The starting design was an 80-residue minibinder that laid two helices across the strands and adjoining loops of its target, a cold-shock domain (CSD) containing protein.

Target sequence: MSTGTIKFFNVTKGFGFITPDDGSADLFVHVTGLDKSSYPEGQLPQENDHVNYEVVEGQKGPMAGNVSRA

Starting binder sequence: SSVVITFPSEDGELTPDDAFEIYQAALAAALGGSKNAKVTIVFKGFEEEDRDLLREIAKIVKDSLKRNGYNPDVSVEFVN

Modelled complex:
Amino acid sequence: MSTGTIKFFNVTKGFGFITPDDGSADLFVHVTGLDKSSYPEGQLPQENDHVNYEVVEGQKGPMAGNVSRA
Amino acid sequence: SSVVITFPSEDGELTPDDAFEIYQAALAAALGGSKNAKVTIVFKGFEEEDRDLLREIAKIVKDSLKRNGYNPDVSVEFVN
Repeated sequence: MSTGTIKFFNVTKGFGFITPDDGSADLFVHVTGLDKSSYPEGQLPQENDHVNYEVVEGQKGPMAGNVSRA
Repeated sequence: SSVVITFPSEDGELTPDDAFEIYQAALAAALGGSKNAKVTIVFKGFEEEDRDLLREIAKIVKDSLKRNGYNPDVSVEFVN
């Protein structure tokens, strides 16, 4: 379980990026990677939300999954 | 040294899959090069309304490189 801060989330396109607290490279997050308990339908992350996430391996590299409010 | 990487659009629209690929590929290409490289990201055939978001993705590439000890000069070009 990792923690970080939402850098931005584009609601129209359904993706954003997380800046990890540990200073590593920003991670891509797709709207389908949001935890439904924290982000029920119609609720999306906002810039500067502090989040928990898992690093998951996508086809083109790592991305964030199971993103929940910290 | 310099790195140039080009991302063509399929239909002009920036999709989430495009954003993920652009970020990962640009970051990987730059990490494989000089720590002071000029990195030029060329976006070909994307709609004008997506240009600000594409610039934002390029800034994220630059920010991630800087946190990884690089000092890149990242620039963006739009071509049709």

On the binder's first helix, Pro16, Ala19, Phe20 and Tyr23 covered the target's Phe15, Phe17, Phe28 and His30, with Phe20 also reaching the target's Lys60 to Met63 stretch. On the second, Leu53, Glu56, Ile57 and Ile60 lay over the target's Phe8 and its neighbours. Salt bridges to the target's Lys7, Lys13, Asp26 and Lys60 ringed this aromatic patch. All structures and binding effects described here were computed, not measured. Each trial was compared with the template, the best design up to that point.

Trial 1 changed isoleucine 60 to glutamine and produced a large predicted loss. The isoleucine had packed against the target's Lys7, Phe8, Phe17 and Asp26. Glutamine added a hydrogen bond to Lys7 but let go of Asp26. A long, flexible amide probably suited this spot beside two aromatic rings less well than a compact, branched side chain.

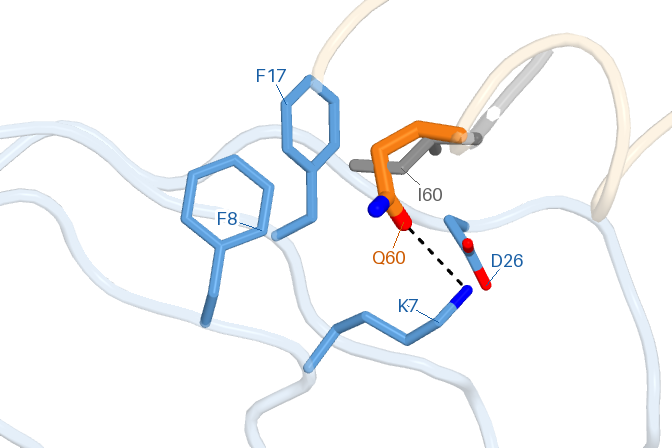
Isoleucine 60 to glutamine, with the old side chain gray, the new one orange and the target's Lys7, Phe8, Phe17 and Asp26 blue. Only one of the repeated predictions is pictured each time, with dashes for its possible hydrogen bonds; the text goes by what most predictions agree on, which may be fewer bonds.

Trial 2, phenylalanine 20 to histidine, gave a predicted gain. Histidine kept the packing against the target's Phe28, Lys60, Gly61 and Met63 and added hydrogen bonds to the backbone of Gly61 and Pro62. The binder's Gln24 also shifted its packing from the target's Lys60 to Pro62. The likely advantage was a flat ring that could also satisfy exposed backbone groups. This design became the template.

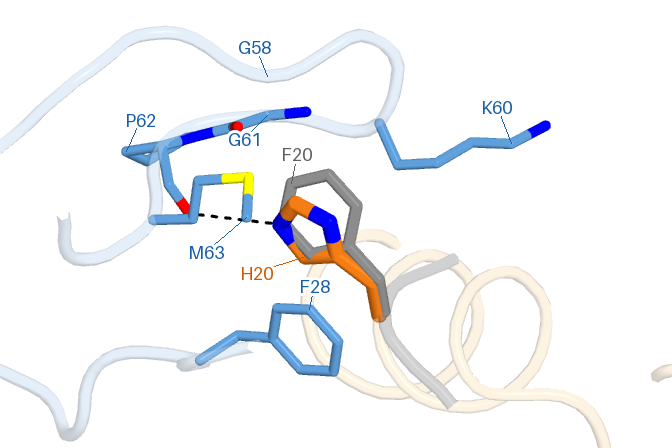
Phenylalanine 20 to histidine, near the target's Phe28 and Lys60 to Met63.

Trial 3 replaced glutamate 56 with methionine, and predicted binding was essentially unchanged. Both side chains rested on the target's Phe8, so a greasier partner for that ring seemed to add little. The template stayed as it was.

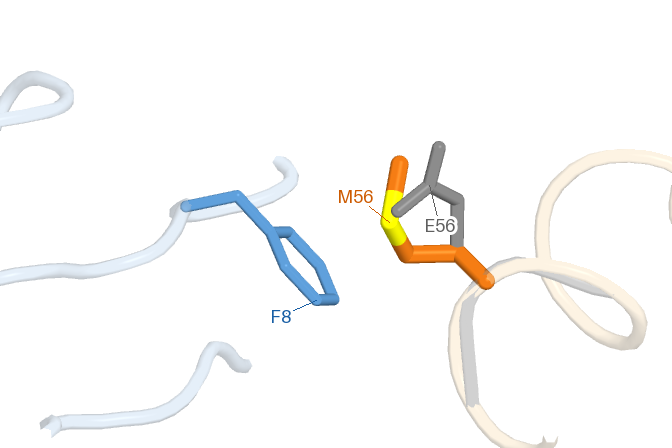
Glutamate 56 to methionine, beside the target's Phe8.

In trial 4, arginine 67 to lysine made no appreciable predicted difference. Lysine kept the salt bridge to the target's Asp26 and the hydrogen bond to its Ser24 backbone. It shed both the packing on the target's Gly23 and an unfavourable approach to its Lys7, while the binder's Asp63 came near the like-charged Asp26. These small effects may have cancelled, and arginine remained.

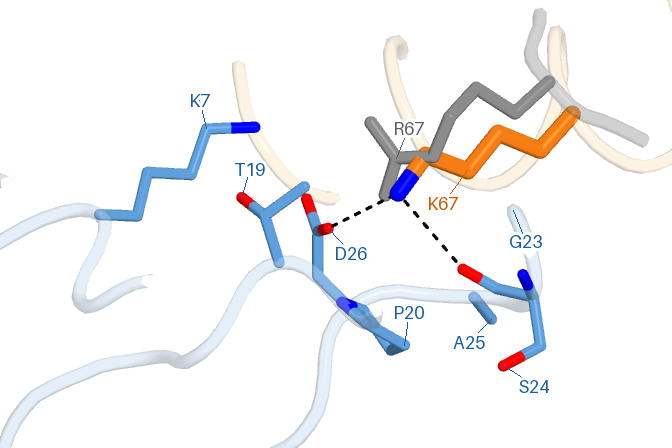
Arginine 67 to lysine, by the target's Lys7, Ser24 and Asp26.

Trial 5 combined glutamine 24 to methionine, glutamate 56 to methionine and isoleucine 60 to threonine, for a predicted gain. Met24 packed on the target's Pro62 and Met56 on its Phe8, like their predecessors. Thr60 gave up the target's Phe8 but held Lys7, Phe17 and Asp26, and a small branched side chain with a hydroxyl may have suited those charged neighbours. Since Met56 alone had been neutral, positions 24 and 60 were the likelier contributors, though neither substitution was isolated. All three entered the template.

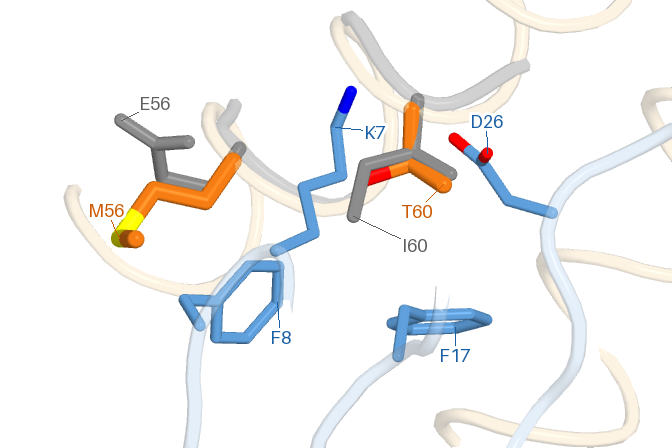
Isoleucine 60 to threonine and glutamate 56 to methionine, with the target's Lys7, Phe8, Phe17 and Asp26.

Trial 6 took isoleucine 5 to valine, glutamate 13 to serine and arginine 67 to lysine, leaving predicted binding level. Position 5 made no lasting contact with the target, position 13 only grazed its Lys13, and Lys67 again preserved the links to its Ser24 and Asp26. None was kept.

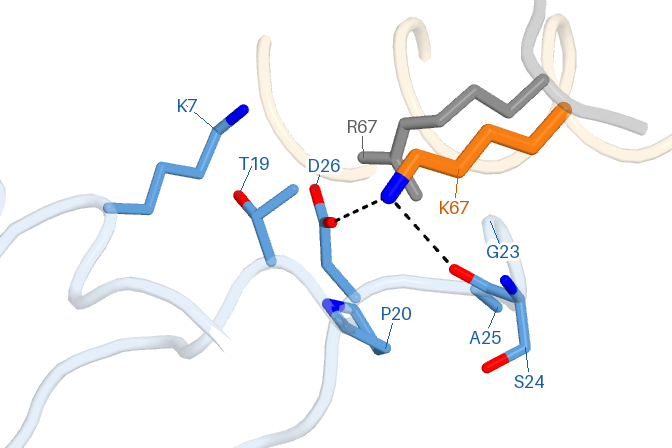
Arginine 67 to lysine, near the target's Gly23 to Asp26.

Trial 7 changed leucine 27 to phenylalanine, leucine 53 to phenylalanine and methionine 56 to leucine, and the result was a predicted loss. Phe27 made firmer contact with the target's Ala25, Phe53 met the same target residues as leucine had (Phe8, Asn10, Lys13 and Phe15), and Leu56 stayed on Phe8. The contacts did not explain the loss.

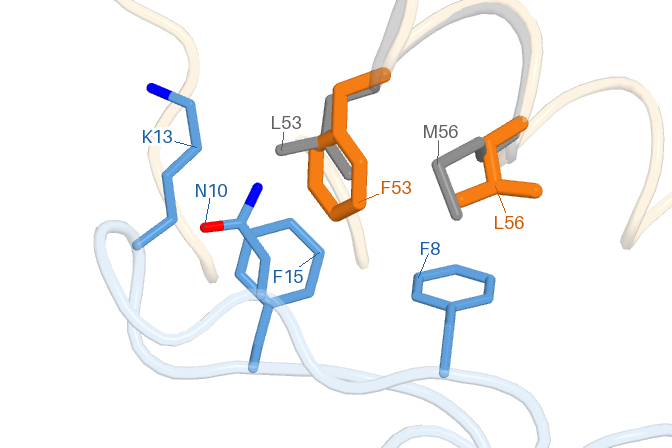
Leucine 53 to phenylalanine and methionine 56 to leucine, against the target's Phe8, Asn10, Lys13 and Phe15.

In trial 8, histidine 20 to glutamate, aspartate 50 to tyrosine and arginine 67 to tyrosine together brought a predicted loss. Glu20 still touched the target's Phe28 and Lys60 but lost Gly61, Met63 and the hydrogen bond to Pro62. The tyrosines traded salt bridges with the target's Lys13 and Asp26 for hydrogen bonds and packing, although the binder's Glu13 picked up a bridge to Lys13. Losing the ring at position 20 was a plausible cause, but could not be separated from the rest.

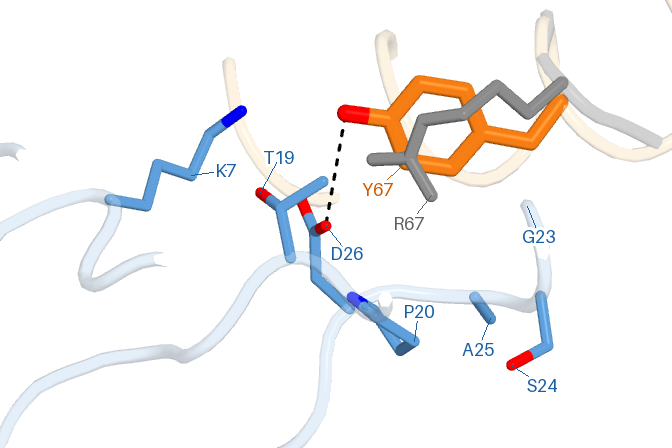
Arginine 67 to tyrosine, near the target's Thr19, Ala25 and Asp26.

Trial 9, with leucine 14 to glutamate, leucine 27 to valine and leucine 53 to threonine, showed a predicted loss. Position 14 lost its backbone hydrogen bond to the target's Lys13, and Val27 fell out of reach. Thr53 hydrogen-bonded to the target's Asn10 and kept Phe15, but left Phe8 and Lys13. The binder's Pro16 also came away from the target's Phe15 and His30, suggesting that this end of the interface had loosened.

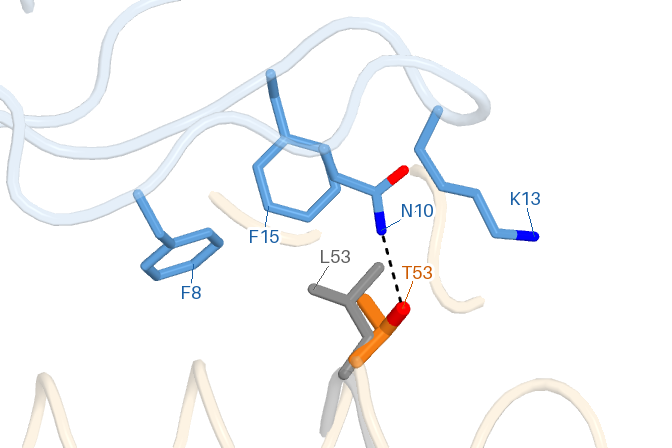
Leucine 53 to threonine, among the target's Phe8, Asn10, Lys13 and Phe15.

Trial 10 changed proline 16 to alanine, lysine 44 to arginine and arginine 67 to lysine, with little predicted effect. Ala16 retained the target's Phe15 but not His30, which suggested that the latter contact was dispensable. Position 44 lay away from the interface, and Lys67 behaved as before. The template stood.

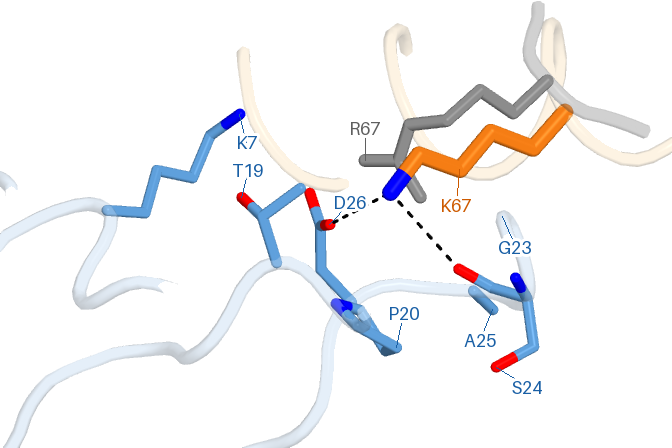
Arginine 67 to lysine, alongside the target's Ser24 and Asp26.

Trial 11, arginine 67 to glutamine, was neutral in the prediction and was not adopted. Glutamine kept the bond to the target's Ser24 backbone and replaced the Asp26 salt bridge with a hydrogen bond. A positive charge therefore appeared unnecessary here, perhaps because the target's nearby Lys7 offset its benefit.

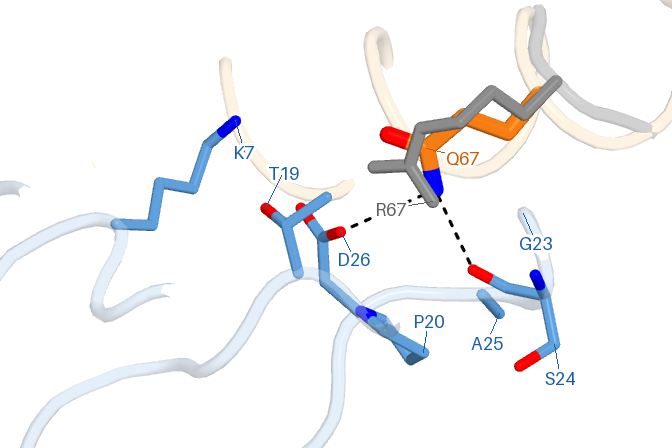
Arginine 67 to glutamine, by the target's Lys7, Ser24 and Asp26.

Trial 12 made histidine 20 to serine, tyrosine 23 to glutamate and serine 64 to asparagine, and the predicted loss was large. Ser20 reached only the target's Phe28. Glu23 stayed on the target's Phe17 but lost the packing and backbone hydrogen bond at Asp26, whereas Asn64 kept its own bond to that backbone. Removing two central rings, and bringing an acid towards Asp26, probably outweighed the few new contacts elsewhere.

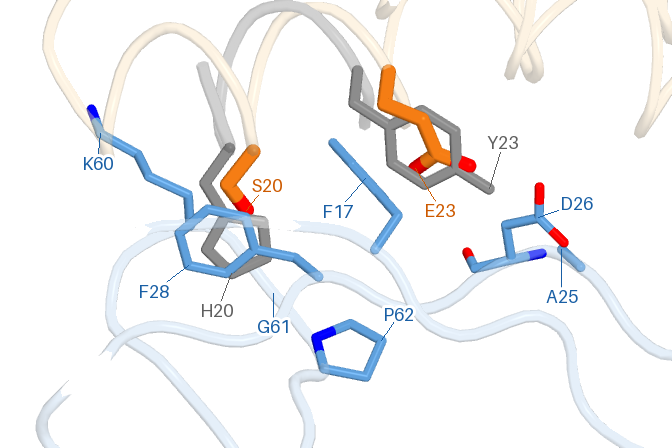
Histidine 20 to serine and tyrosine 23 to glutamate, with the target's Phe17, Asp26, Phe28 and Lys60 to Pro62.

After leucine 14 to alanine, alanine 19 to asparagine and arginine 67 to glutamine in trial 13, predicted binding held steady. Ala14 kept the hydrogen bond to the target's Lys13, which used the backbone and evidently did not require leucine. Asn19 still packed on the target's Phe15, and Gln67 repeated its two hydrogen bonds. None was carried forward.

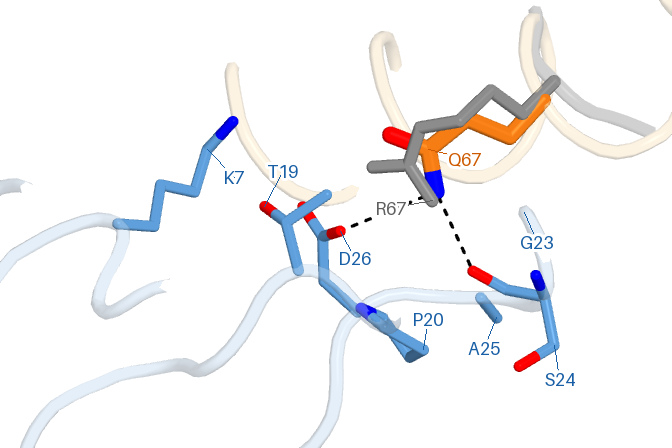
Arginine 67 to glutamine, near the target's Gly23 to Asp26.

Trial 14 combined alanine 19 to valine, leucine 53 to phenylalanine and serine 64 to glycine, at a large predicted loss. Gly64 gave up the target's Ala25 and the hydrogen bond to its Asp26 backbone, and glycine also tends to destabilise helices. Val19 and Phe53 both touched the target's Phe15, but Phe53 lost Asn10. The binder's Ile57 left Phe15 and its Leu14 lost the bond to Lys13, possibly through crowding around that ring.

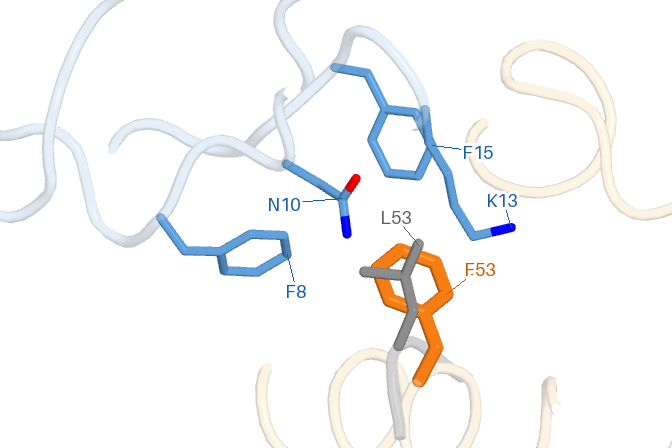
Leucine 53 to phenylalanine, against the target's Phe8, Asn10, Lys13 and Phe15.

In trial 15, tyrosine 23 to arginine, leucine 53 to phenylalanine and threonine 60 to isoleucine led to a large predicted loss. Arg23 kept the target's Phe17 and the hydrogen bond to its Asp26 backbone, but no longer packed on Asp26. Ile60 regained the target's Phe8, and Phe53 kept leucine's partners. However, the binder's Met24 left the target's Pro62 and its Ile57 again left Phe15. Phe53 had now accompanied a loss each time it appeared, though never alone.

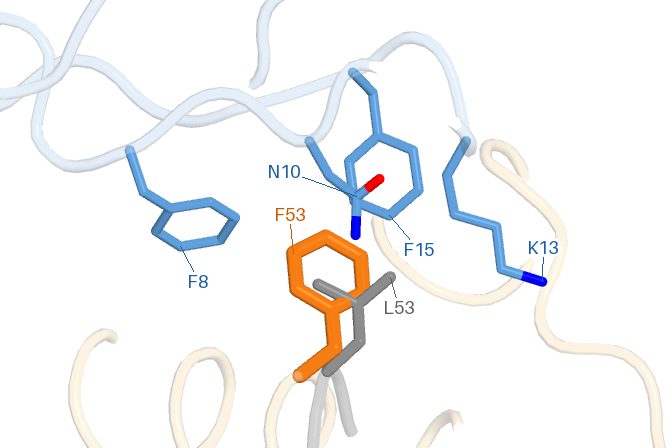
Leucine 53 to phenylalanine, beside the target's Phe8 and Phe15.

Trial 16 changed alanine 19 to glycine, histidine 20 to phenylalanine and aspartate 63 to glycine, giving a predicted loss. Gly19 only brushed the target's Phe15, Phe17 and Phe28, Phe20 could not hydrogen-bond to its Pro62, and Gly63 lost the salt bridge to its Lys7. The reversal at position 20 agreed with trial 2, although the two helical glycines may have contributed.

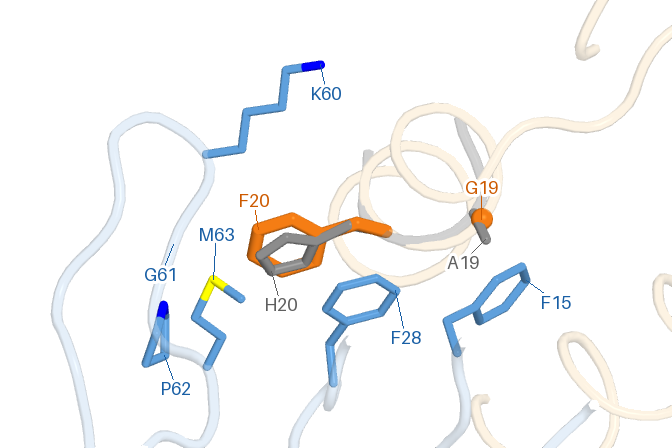
Histidine 20 to phenylalanine and alanine 19 to glycine, with the target's Phe15, Phe28 and Lys60 to Met63.

The best design overall was the template from trial 5, carrying His20, Met24, Met56 and Thr60. It was predicted to bind better than the start, with a confidently modelled interface.

Final binder sequence: SSVVITFPSEDGELTPDDAHEIYMAALAAALGGSKNAKVTIVFKGFEEEDRDLLRMIAKTVKDSLKRNGYNPDVSVEFVN

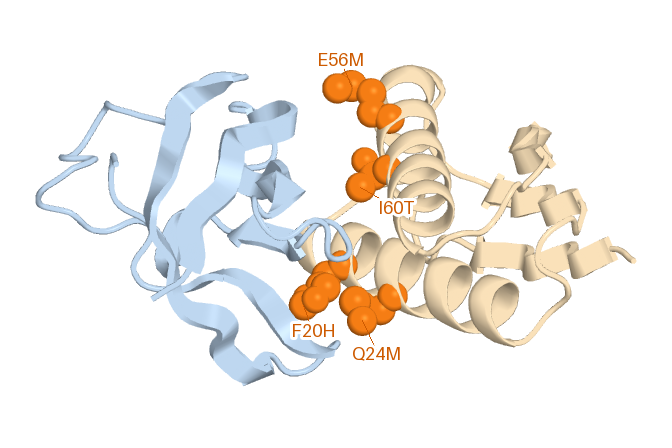
The final complex, with the target pale blue, the binder pale orange and the side chains that differ from the start as orange spheres.

For this target, the predictions favoured close coverage of the aromatic patch, with hydrogen bonds to the backbone around it. The clearest preference was for histidine at binder position 20, packing on the target's Phe28 and bonding to Pro62. Position 60 favoured a short, branched side chain, with threonine in the best design and glutamine costly. Evidence from combined substitutions supported Tyr23 across the target's Phe17 and Asp26, Leu53 between its Phe8 and Phe15, Met24 on its Pro62, and a hydrogen-bonding residue at 64 for its Asp26 backbone. Position 56 accepted glutamate or methionine, and position 67 accepted arginine, lysine or glutamine. The predictions argued against removing the rings at 20 and 23, replacing Leu53 with phenylalanine or threonine, and putting glycine into the contact helices.